Designing an antibody against a PqqA binding protein

The surface this antibody covers has two parts: a hydrophobic patch between helices, edged with acidic side chains, and a neighboring stretch of strands and loops. It belongs to the PqqA binding protein from Alphaproteobacteria, and the binder is an Fv, made of heavy (HC) and light (LC) variable domains. All structures and outcomes here are computed predictions, not measurements.

Target: MITAQSQPALSRGVKLRFDQAREAWVLLAPERMFALDQPSTEILKLVDGERTVEAISDDLAARFNAPRDVILADVVTFLEDLRQKGAVRS

Starting antibody: VH: EVQLVESGGGVVQPGGSLRLSCVASGFTFSSYSMNWVRQAPGKGLEWVAFVWKYSGFKYYAESVRGRFTISRDDSKNTVFLQMDSLRPEDTAIYYCAKDAWGNGYLDPANYSDHWGQGTLVTVSS VL: QSALTQPASVSGSPGQSITISCTGTTSDVGSLGFVSWYQQHPGKAPKAIIFDVSKRPSGISNRFSGSKFGNTASLTISGLQAEDEADYYCAADAPSEPVLFGGGTKVTVL

Folding the sequences together gives this model.
């Protein structure tokens, strides 16, 4: 389970890439590709196995001038979805 | 059948406020990002605001930043646009638009696949 | 606010093909990655006719086709018909805006 204290990383073999054919950011995994919208891309650029979800959320809340607790809930929900799909580990 | 119904438009004086609502049906509202797009009389489409399907991420056009606030209430299948400090140049039809397919699929579509009928906002004395 | 450039108008005779261009400014994240096109008849809401550069939503005639070269996307309408007379808008992602519209092109059928 992803929590505020988790230090998420991309799963082994998963990469954040700019897909030239689509001219869009994607999360490339061994058996599938995830197209990313802008918020997903901004979150995943901060996923490095070092930052906690709380630290990621503090950065994004400041950049988006948004309530920290709302951003934190969104980041947890998004990363937990990717964890269940095998793209993120913690 | 996907339906989006905007409401809350009207006539206000400069400096006034309005709150627009867009009630959605026919799809799982919480799984989709939503936009407000406006069109001034005789002009083109102008994107106004975006709220992500996970409601904390919001983007605004520079022309409305600091004056407009987008929000969503997934329990009511509704997206809102709070418009403060209104100016004559905000006069437009305001459309609610649904993003198409979401993240995590090989064939995602970053486009507005369904639009409401629009609600007219007029800012004048 | 818009960085997408479209011609103000394009015209053609019934049965001809016309092409509408949409030229964007390239950014770090590729602002034309998910180009879409919208048709709007007078007094009506816009309707999506092309997404992901070249794909058609269900129910859209194959007379509408899309393509992209570099920073320019193109919408082509073949076999032009009177009902194609409308305004057409391109849209794409941008770094600071999830949706960036072009200025619109009025298509006139002569």
């Amino acid at each position: 389970m992803i929590t505020a204290q988790s230090q998420p990383a991309l799963s082994r073999g998963v990469k954040l890439r700019f897909d030239q054919a689509r001219e869009a950011w994607v999360l490339l995994a061994p058996e599938r590709m995830f197209a990313l919208d802008q918020p997903s891309t901004e979150i995943l650029k901060l996923v490095d196995g070092e930052r906690t979800v709380e630290a990621i959320s503090d950065d994004l809340a400041a950049r988006f001038n948004a309530p920290r607790d709302v951003i934190l809930a969104d980041v947890v929900t998004f990363l937990e979805d990717l964890r269940q799909k095998g793209a993120v580990r913690s | 059948e996907v339906q989006l119904v905007e409401s809350g438009g009207g006539v206000v004086q400069p400096g006034g406020s309005l709150r627009l609502s867009c009630v959605a049906s026919g799809f799982t509202f919480s799984s989709y990002s939503m936009n407000w797009v406006r069109q001034a009389p005789g002009k083109g489409l102008e994107w106004v605001a975006f709220v992500w399907k996970y409601s904390g991420f919001k983007y605004y056009a520079e022309s409305v930043r600091g004056r407009f606030t987008i929000s969503r209430d997934d329990s009511k299948n509704t997206v809102f646009l709070q418009m403060d400090s209104l100016r004559p140049e905000d006069t437009a039809i305001y459309y609610c638009a649904k993003d198409a397919w979401g993240n995590g699929y090989l064939d995602p579509a970053n486009y507005s696949d369904h639009w409401g009928q629009g609600t007219l906002v007029t800012v004048s004395s | 606010q818009s960085a997408l450039t479209q011609p103000a108008s394009v015209s053609g005779s019934p049965g001809q093909s016309i092409t509408i261009s949409c030229t964007g400014t390239t950014s770090d994240v590729g602002s034309l990655g998910f180009v879409s096109w919208y048709q709007q008849h007078p007094g009506k809401a816009p309707k999506a006719i092309i997404f992901d550069v070249s794909k058609r939503p269900s129910g859209i005639s194959n007379r509408f086709s899309g393509s992209k070269f570099g920073n320019t996307a193109s919408l082509t309408i073949s076999g032009l018909q009177a009902e194609d007379e409308a305004d057409y808008y391109c849209a794409a992602d941008a770094p600071s805006e999830p949706v960036l519209f072009g200025g619109g092109t009025k298509v006139t059928v002569l």

Numbering runs sequentially along each chain, not by an antibody scheme. Binder residues carry HC or LC; all others are the target's. Each variant is built from and compared with the template, the best design so far.

At the start, the CDR-H2 loop covers the helical patch with HC Trp52, HC Tyr54, HC Phe57 and HC Tyr59. The light chain reaches Arg22, Ala24 and Gln38, while CDR-H3 rests on Met33 and Ala35.

1. If the antibody takes HC Gly56Pro + LC Pro95Leu, it is predicted to bind far less strongly. In the template, the HC Gly56 backbone hydrogen-bonds to Asp74, and the LC Pro95 backbone to Gln38. The variant cannot be placed reliably on the target. Proline lacks an amide hydrogen and restricts the backbone, so it could break the Asp74 bond, but either mutation may be responsible.

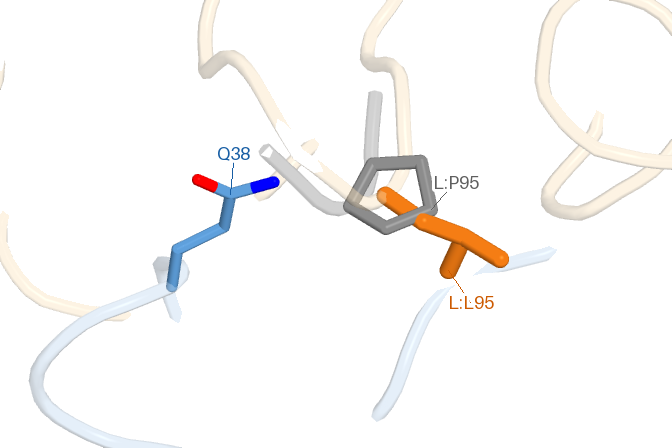
LC Pro95Leu near Gln38, overlaid on the template's pose, with the old side chain gray, the new one orange and target residues blue. These views use one predicted model apiece and draw its polar contacts as dashes; the description keeps to bonds found in a majority of the models.

2. What happens with HC Phe57Tyr + LC Gly30Ser is that predicted binding drops sharply. HC Phe57 sits among Pro39, Ile43, Leu60, Phe64, Ile71 and Asp74, whereas LC Gly30 only grazes Glu23. No dependable bound structure emerges. Burying a hydroxyl in that greasy pocket is a plausible cost, though it is not tested alone.

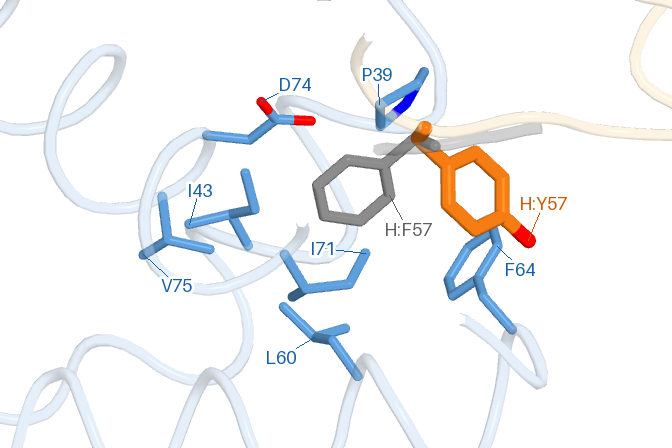
HC Phe57Tyr, overlaid on the template's pose, among Pro39, Ile43, Leu60, Phe64 and Ile71.

3. With LC Phe34Tyr, the antibody is now expected to bind more readily. This CDR-L1 ring lies against Ala24 before and after, so its own contacts do not explain the gain. Elsewhere, HC Trp52 leaves Ser40, while HC Tyr105 settles against the target's Phe34 and Leu82 and pairs its backbone with that of Ala35. The benefit may therefore be indirect. This variant becomes the template.

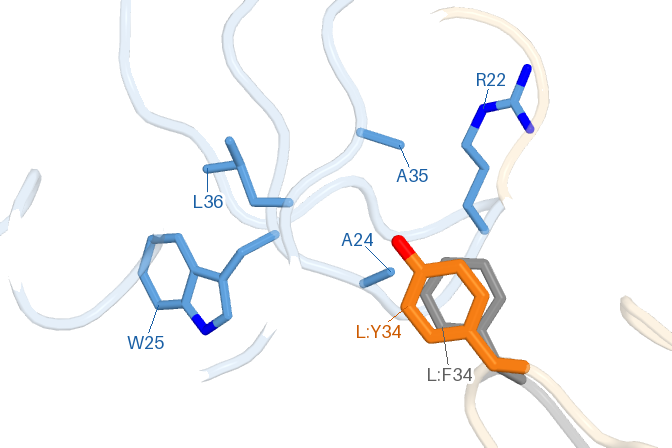
LC Phe34Tyr beside Arg22, Ala24, Trp25, Ala35 and Leu36.

4. The consequence of LC Tyr34Phe + LC Pro98Leu is weakened predicted binding. The restored phenylalanine touches Arg22 and Ala35 as well as Ala24, and the leucine presses on Gln38, which the proline only brushes. However, HC Trp101 loses Ala35 and Leu36, and LC Ala94 loses its backbone bond to Gln38. Undoing the previous gain probably contributes.

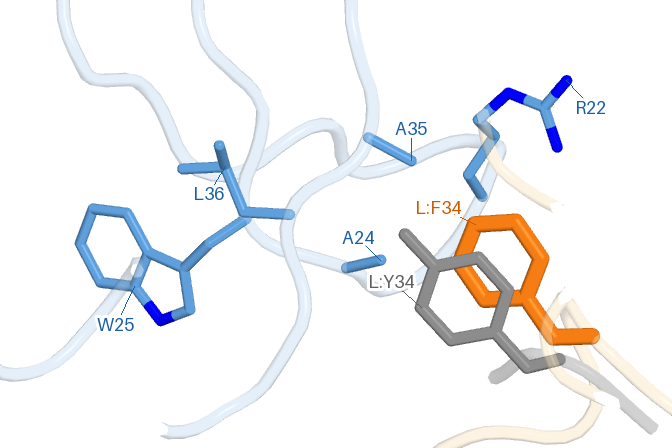
LC Tyr34Phe beside Arg22, Ala24, Trp25, Ala35 and Leu36.

5. All told, the HC Ser112Phe variant is modelled to bind more weakly. Neither side chain at this CDR-H3 position keeps contact with the target, but HC Tyr105 loses Leu82. The bulky ring may shift the loop from a distance.

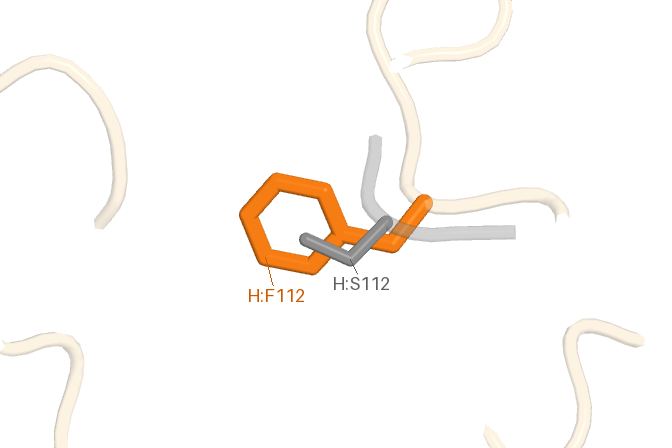
HC Ser112Phe, with no target residue near enough to draw.

6. HC Leu106Tyr + LC Tyr34Leu is predicted to bind far more loosely than the template. HC position 106 skims Arg32 and Met33 either way. LC Leu34 hardly reaches Ala24, where the tyrosine packs, and HC Pro108 loses Ala35. Removing the light-chain ring is a likely cause, though the pair is not separated.

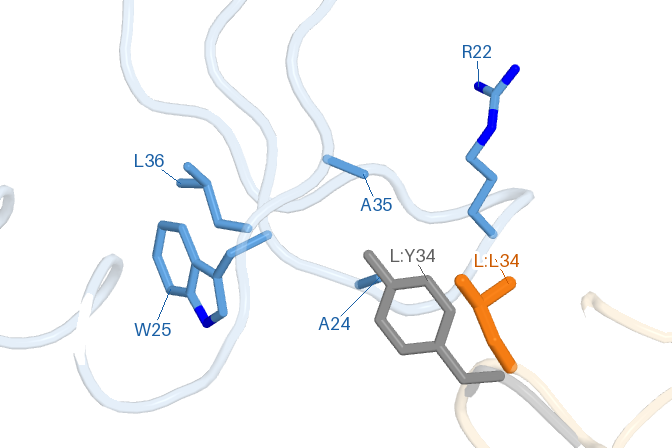
LC Tyr34Leu beside Arg22, Ala24, Trp25, Ala35 and Leu36.

7. If the template takes HC Tyr54Ile + HC Pro108His, it is expected to bind much less strongly. HC Tyr54 lies across Asp74, Thr77 and Phe78, and HC Pro108 rests on Ala35. The variant's placement is uncertain. A branched isoleucine may cover the helix less well than a flat ring, but the histidine could also matter.

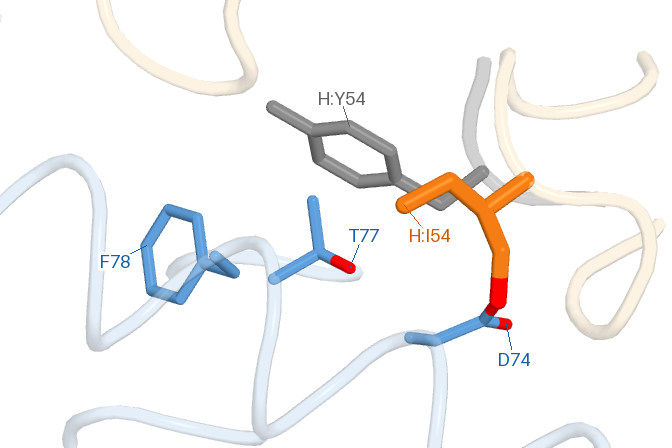
HC Tyr54Ile with Asp74, Thr77 and Phe78.

8. What happens with HC Tyr59Gln is that computed binding falls steeply. The tyrosine leans on Pro39 and Phe64, and this mutation alone leaves the antibody without a convincing fit. Flexible, polar glutamine probably cannot replace a ring against these nonpolar surfaces.

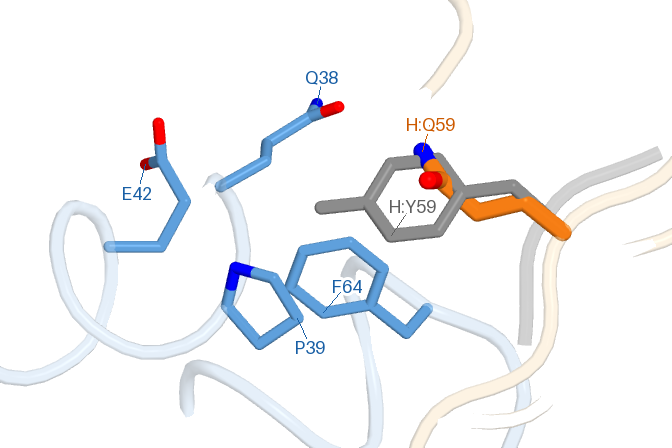
HC Tyr59Gln with Gln38, Pro39, Glu42 and Phe64.

9. With HC Tyr54Arg + LC Ala94Val, the antibody is predicted to bind far less readily. The mutations replace the ring on Asp74, Thr77 and Phe78 and add bulk where the light-chain backbone bonds to Gln38. Arginine could in principle pair with Asp74, yet no trustworthy complex results. Both replacements of HC Tyr54 so far fare badly, though each comes with another mutation.

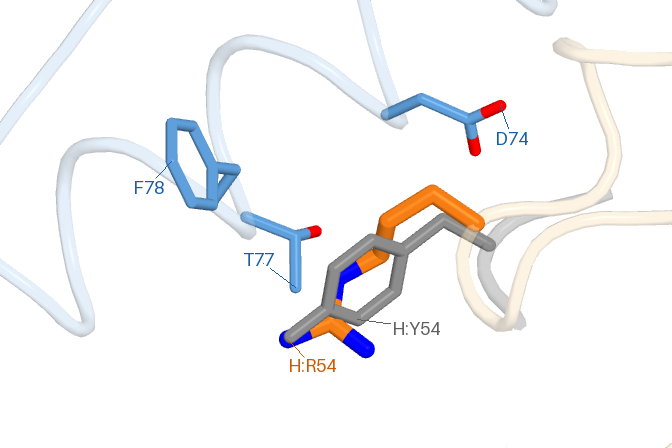
HC Tyr54Arg with Asp74, Thr77 and Phe78.

10. The consequence of HC Leu106Ser + HC Pro108Gln is strengthened predicted binding. Where the leucine only skims Arg32 and Met33, HC Ser106 takes over the backbone pairing with Ala35 from HC Tyr105. HC Gln108 gives up the proline's contact with Ala35, and LC Lys68 loses a salt bridge to Glu23. Meanwhile, the HC Gly104 backbone gains hydrogen bonds to Ser40 and the Asp37 backbone. Together, the mutations may let CDR-H3 lie better along the target's main chain. Both are carried forward.

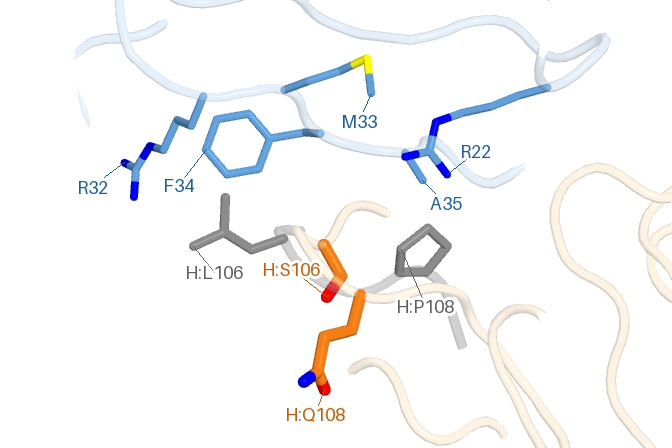
HC Leu106Ser + HC Pro108Gln with the target's Arg22, Arg32, Met33, Phe34 and Ala35.

11. All told, the HC Asn103Asp + HC Asp107Glu variant is modelled to bind more strongly. HC Asp107 hardly reaches the target, but the longer glutamate forms a salt bridge with Arg32 and lies against the target's Phe34. HC position 103 stays in marginal contact with Phe78 and Lys85, and HC Phe57 gains Val75. The glutamate's reach is a plausible explanation, although neither mutation is isolated. Both enter the template.

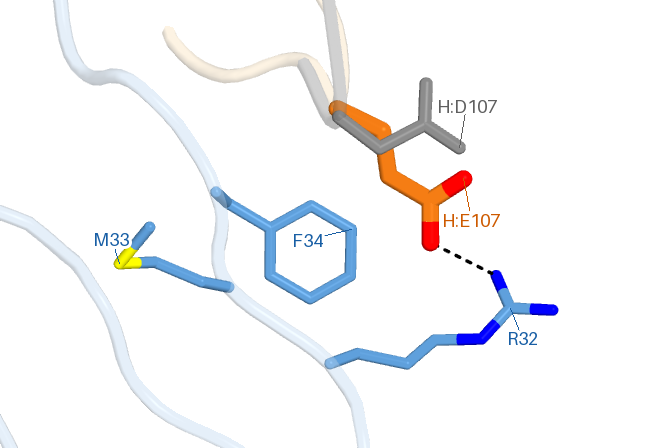
HC Asp107Glu with the target's Arg32, Met33 and Phe34.

12. LC Ser31Asn + LC Pro95Arg is predicted to bind far more loosely than the template. LC Ser31 hydrogen-bonds to the Arg22 backbone and rests on Glu23; asparagine keeps only the latter contact. The arginine, like the proline, just brushes Gln38. HC Asp103 gains a salt bridge to Lys85 but also approaches the like-charged Asp81. The lost bond and this repulsion may both count.

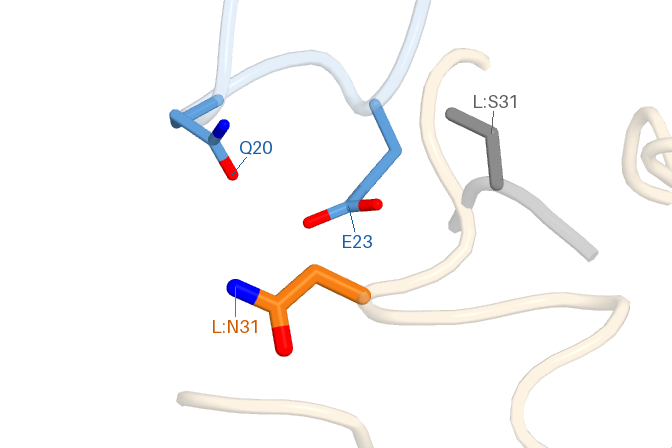
LC Ser31Asn near Gln20 and Glu23, with the template overlaid on the variant's pose.

13. If the template takes LC Pro95Arg alone, it is expected to bind less strongly. The contacts do not explain why, though proline may help shape CDR-L3. The loss is smaller than in variant 12, suggesting that LC Ser31Asn adds its own cost there.

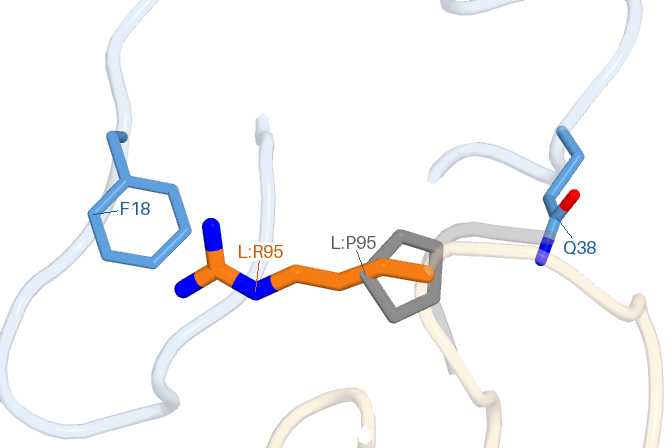
LC Pro95Arg near Phe18 and Gln38.

14. What happens with HC Lys53Arg is that predicted binding goes down sharply. Neither residue steadily touches the target, yet HC Phe57 loses Asp74 and Val75, and HC Asp103 again nears Asp81 and Lys85. The charge is unchanged, so arginine's larger head group may be disturbing CDR-H2.

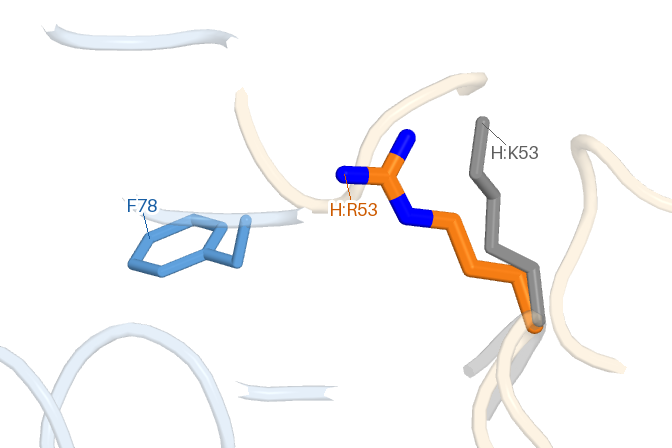
HC Lys53Arg near Phe78.

15. With HC Tyr105Leu + LC Gly30Arg, the antibody is modelled to bind less readily. Leucine keeps the packing against the target's Phe34 and Leu82 but cannot make tyrosine's hydrogen bonds to Asp81 and Lys85. HC Trp101 also loses Ala35 and Leu36. The arginine, like the glycine, only grazes Glu23 and seems to offer little in return.

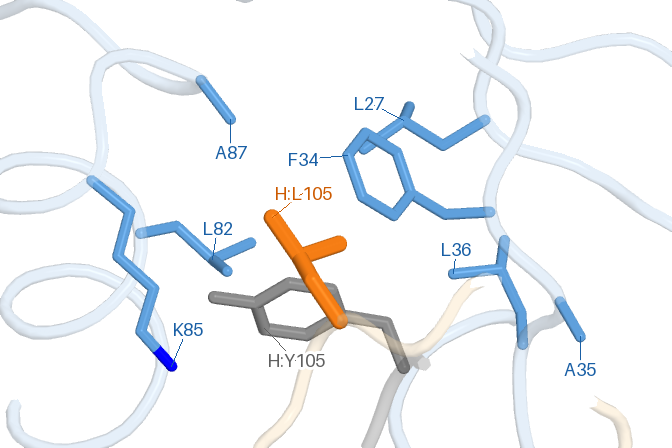
HC Tyr105Leu among the target's Leu27, Phe34, Leu36, Leu82 and Lys85.

16. The consequence of LC Gly30Arg + LC Ala94Ser is weakened computed binding. Contact with Glu23 remains marginal, and serine preserves alanine's backbone bond to Gln38. Elsewhere, LC Asp93 gains a hydrogen bond to Gln38, while HC Asp103 approaches Asp81. That repulsion may contribute, but the mutated sites show no clear cause.

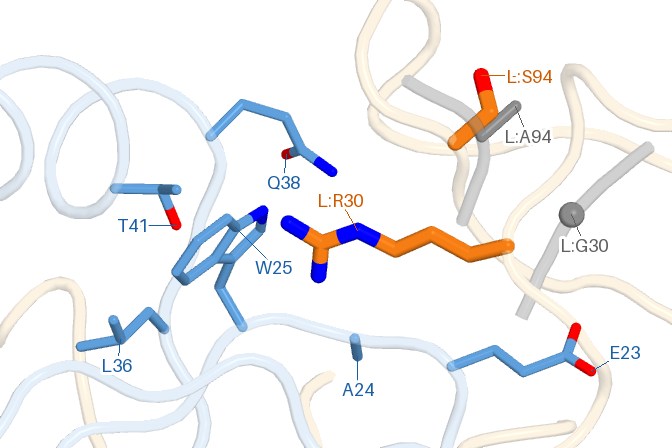
LC Gly30Arg + LC Ala94Ser with Glu23, Ala24, Trp25, Leu36, Gln38 and Thr41.

17. All told, the LC Gly30Arg + LC Ser31Asn variant is predicted to bind more weakly. This time the arginine forms a salt bridge with Glu23. However, the asparagine loses serine's bond to the Arg22 backbone and its packing against Glu23, and LC Pro98 slips from Gln38. The new charge pair apparently does not repay those losses.

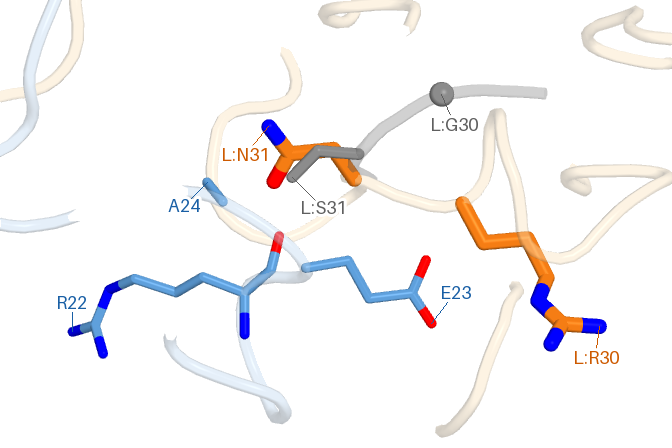
LC Gly30Arg + LC Ser31Asn with Arg22, Glu23 and Ala24.

18. HC Trp101Asn + LC Pro95Arg is expected to bind far more loosely than the template. The tryptophan spans Ala35, Leu36 and Asp37, while the small asparagine makes no lasting contact. LC position 95 still only brushes Gln38. Since LC Pro95Arg alone costs less, losing the broad indole ring probably accounts for the further drop.

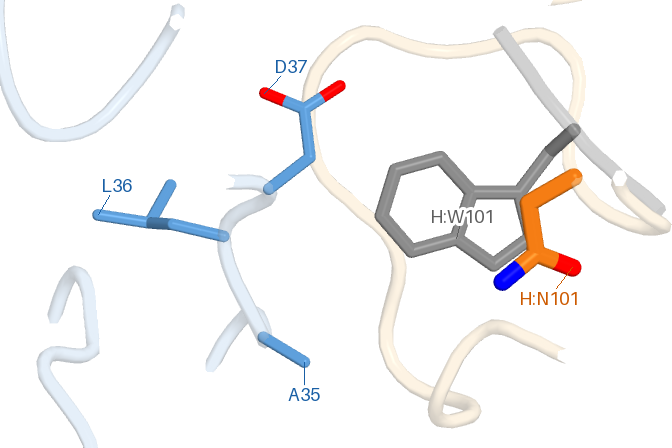
HC Trp101Asn with Ala35, Leu36 and Asp37.

The best design is variant 11, carrying HC Asn103Asp + HC Leu106Ser + HC Asp107Glu + HC Pro108Gln + LC Phe34Tyr. It is predicted to bind far better than the starting antibody, with a confidently modelled interface.

Final antibody: VH: EVQLVESGGGVVQPGGSLRLSCVASGFTFSSYSMNWVRQAPGKGLEWVAFVWKYSGFKYYAESVRGRFTISRDDSKNTVFLQMDSLRPEDTAIYYCAKDAWGDGYSEQANYSDHWGQGTLVTVSS VL: QSALTQPASVSGSPGQSITISCTGTTSDVGSLGYVSWYQQHPGKAPKAIIFDVSKRPSGISNRFSGSKFGNTASLTISGLQAEDEADYYCAADAPSEPVLFGGGTKVTVL

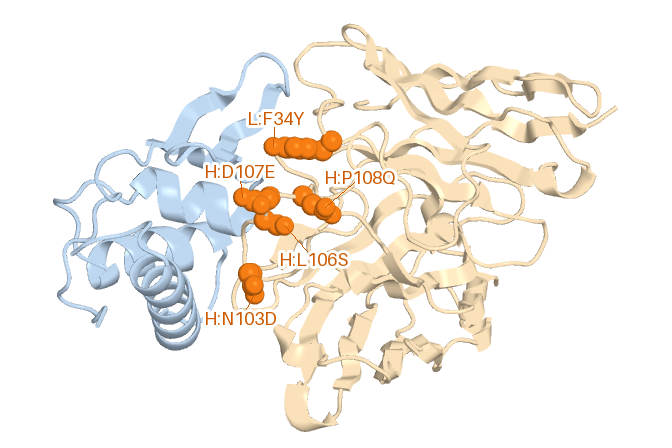
The final complex, with the target pale blue, the antibody pale orange and side chains that differ from the start as orange spheres.

On the helical patch, the predictions favor aromatic coverage: HC Phe57 in the hydrophobic pocket, flanked by HC Trp52, HC Tyr54 and HC Tyr59, with HC Gly56 offering its backbone to Asp74. Along Ala35 to Asp37, they favor the broad ring of HC Trp101 and small residues at HC positions 104 and 106 that pair backbone to backbone. HC Tyr105 combines packing with hydrogen bonds to Asp81 and Lys85, and HC Glu107 supplies an acid long enough to reach Arg32.

Around Arg22 to Ala24, the favored light chain offers the ring of LC Tyr34, the small hydroxyl side chain of LC Ser31 and the negative charge of LC Asp52. Beside Gln38, it keeps LC Ala94, LC Pro95 and LC Pro98.

The predictions argue against trading interface rings for aliphatic or polar side chains, and against enlarging HC Lys53 or HC Ser112, even though neither steadily touches the target. Arginine at LC position 30 brings no net gain in any pairing tried. This surface appears to reward fitted rings and backbone hydrogen bonds, with new salt bridges useful when they leave that fit intact.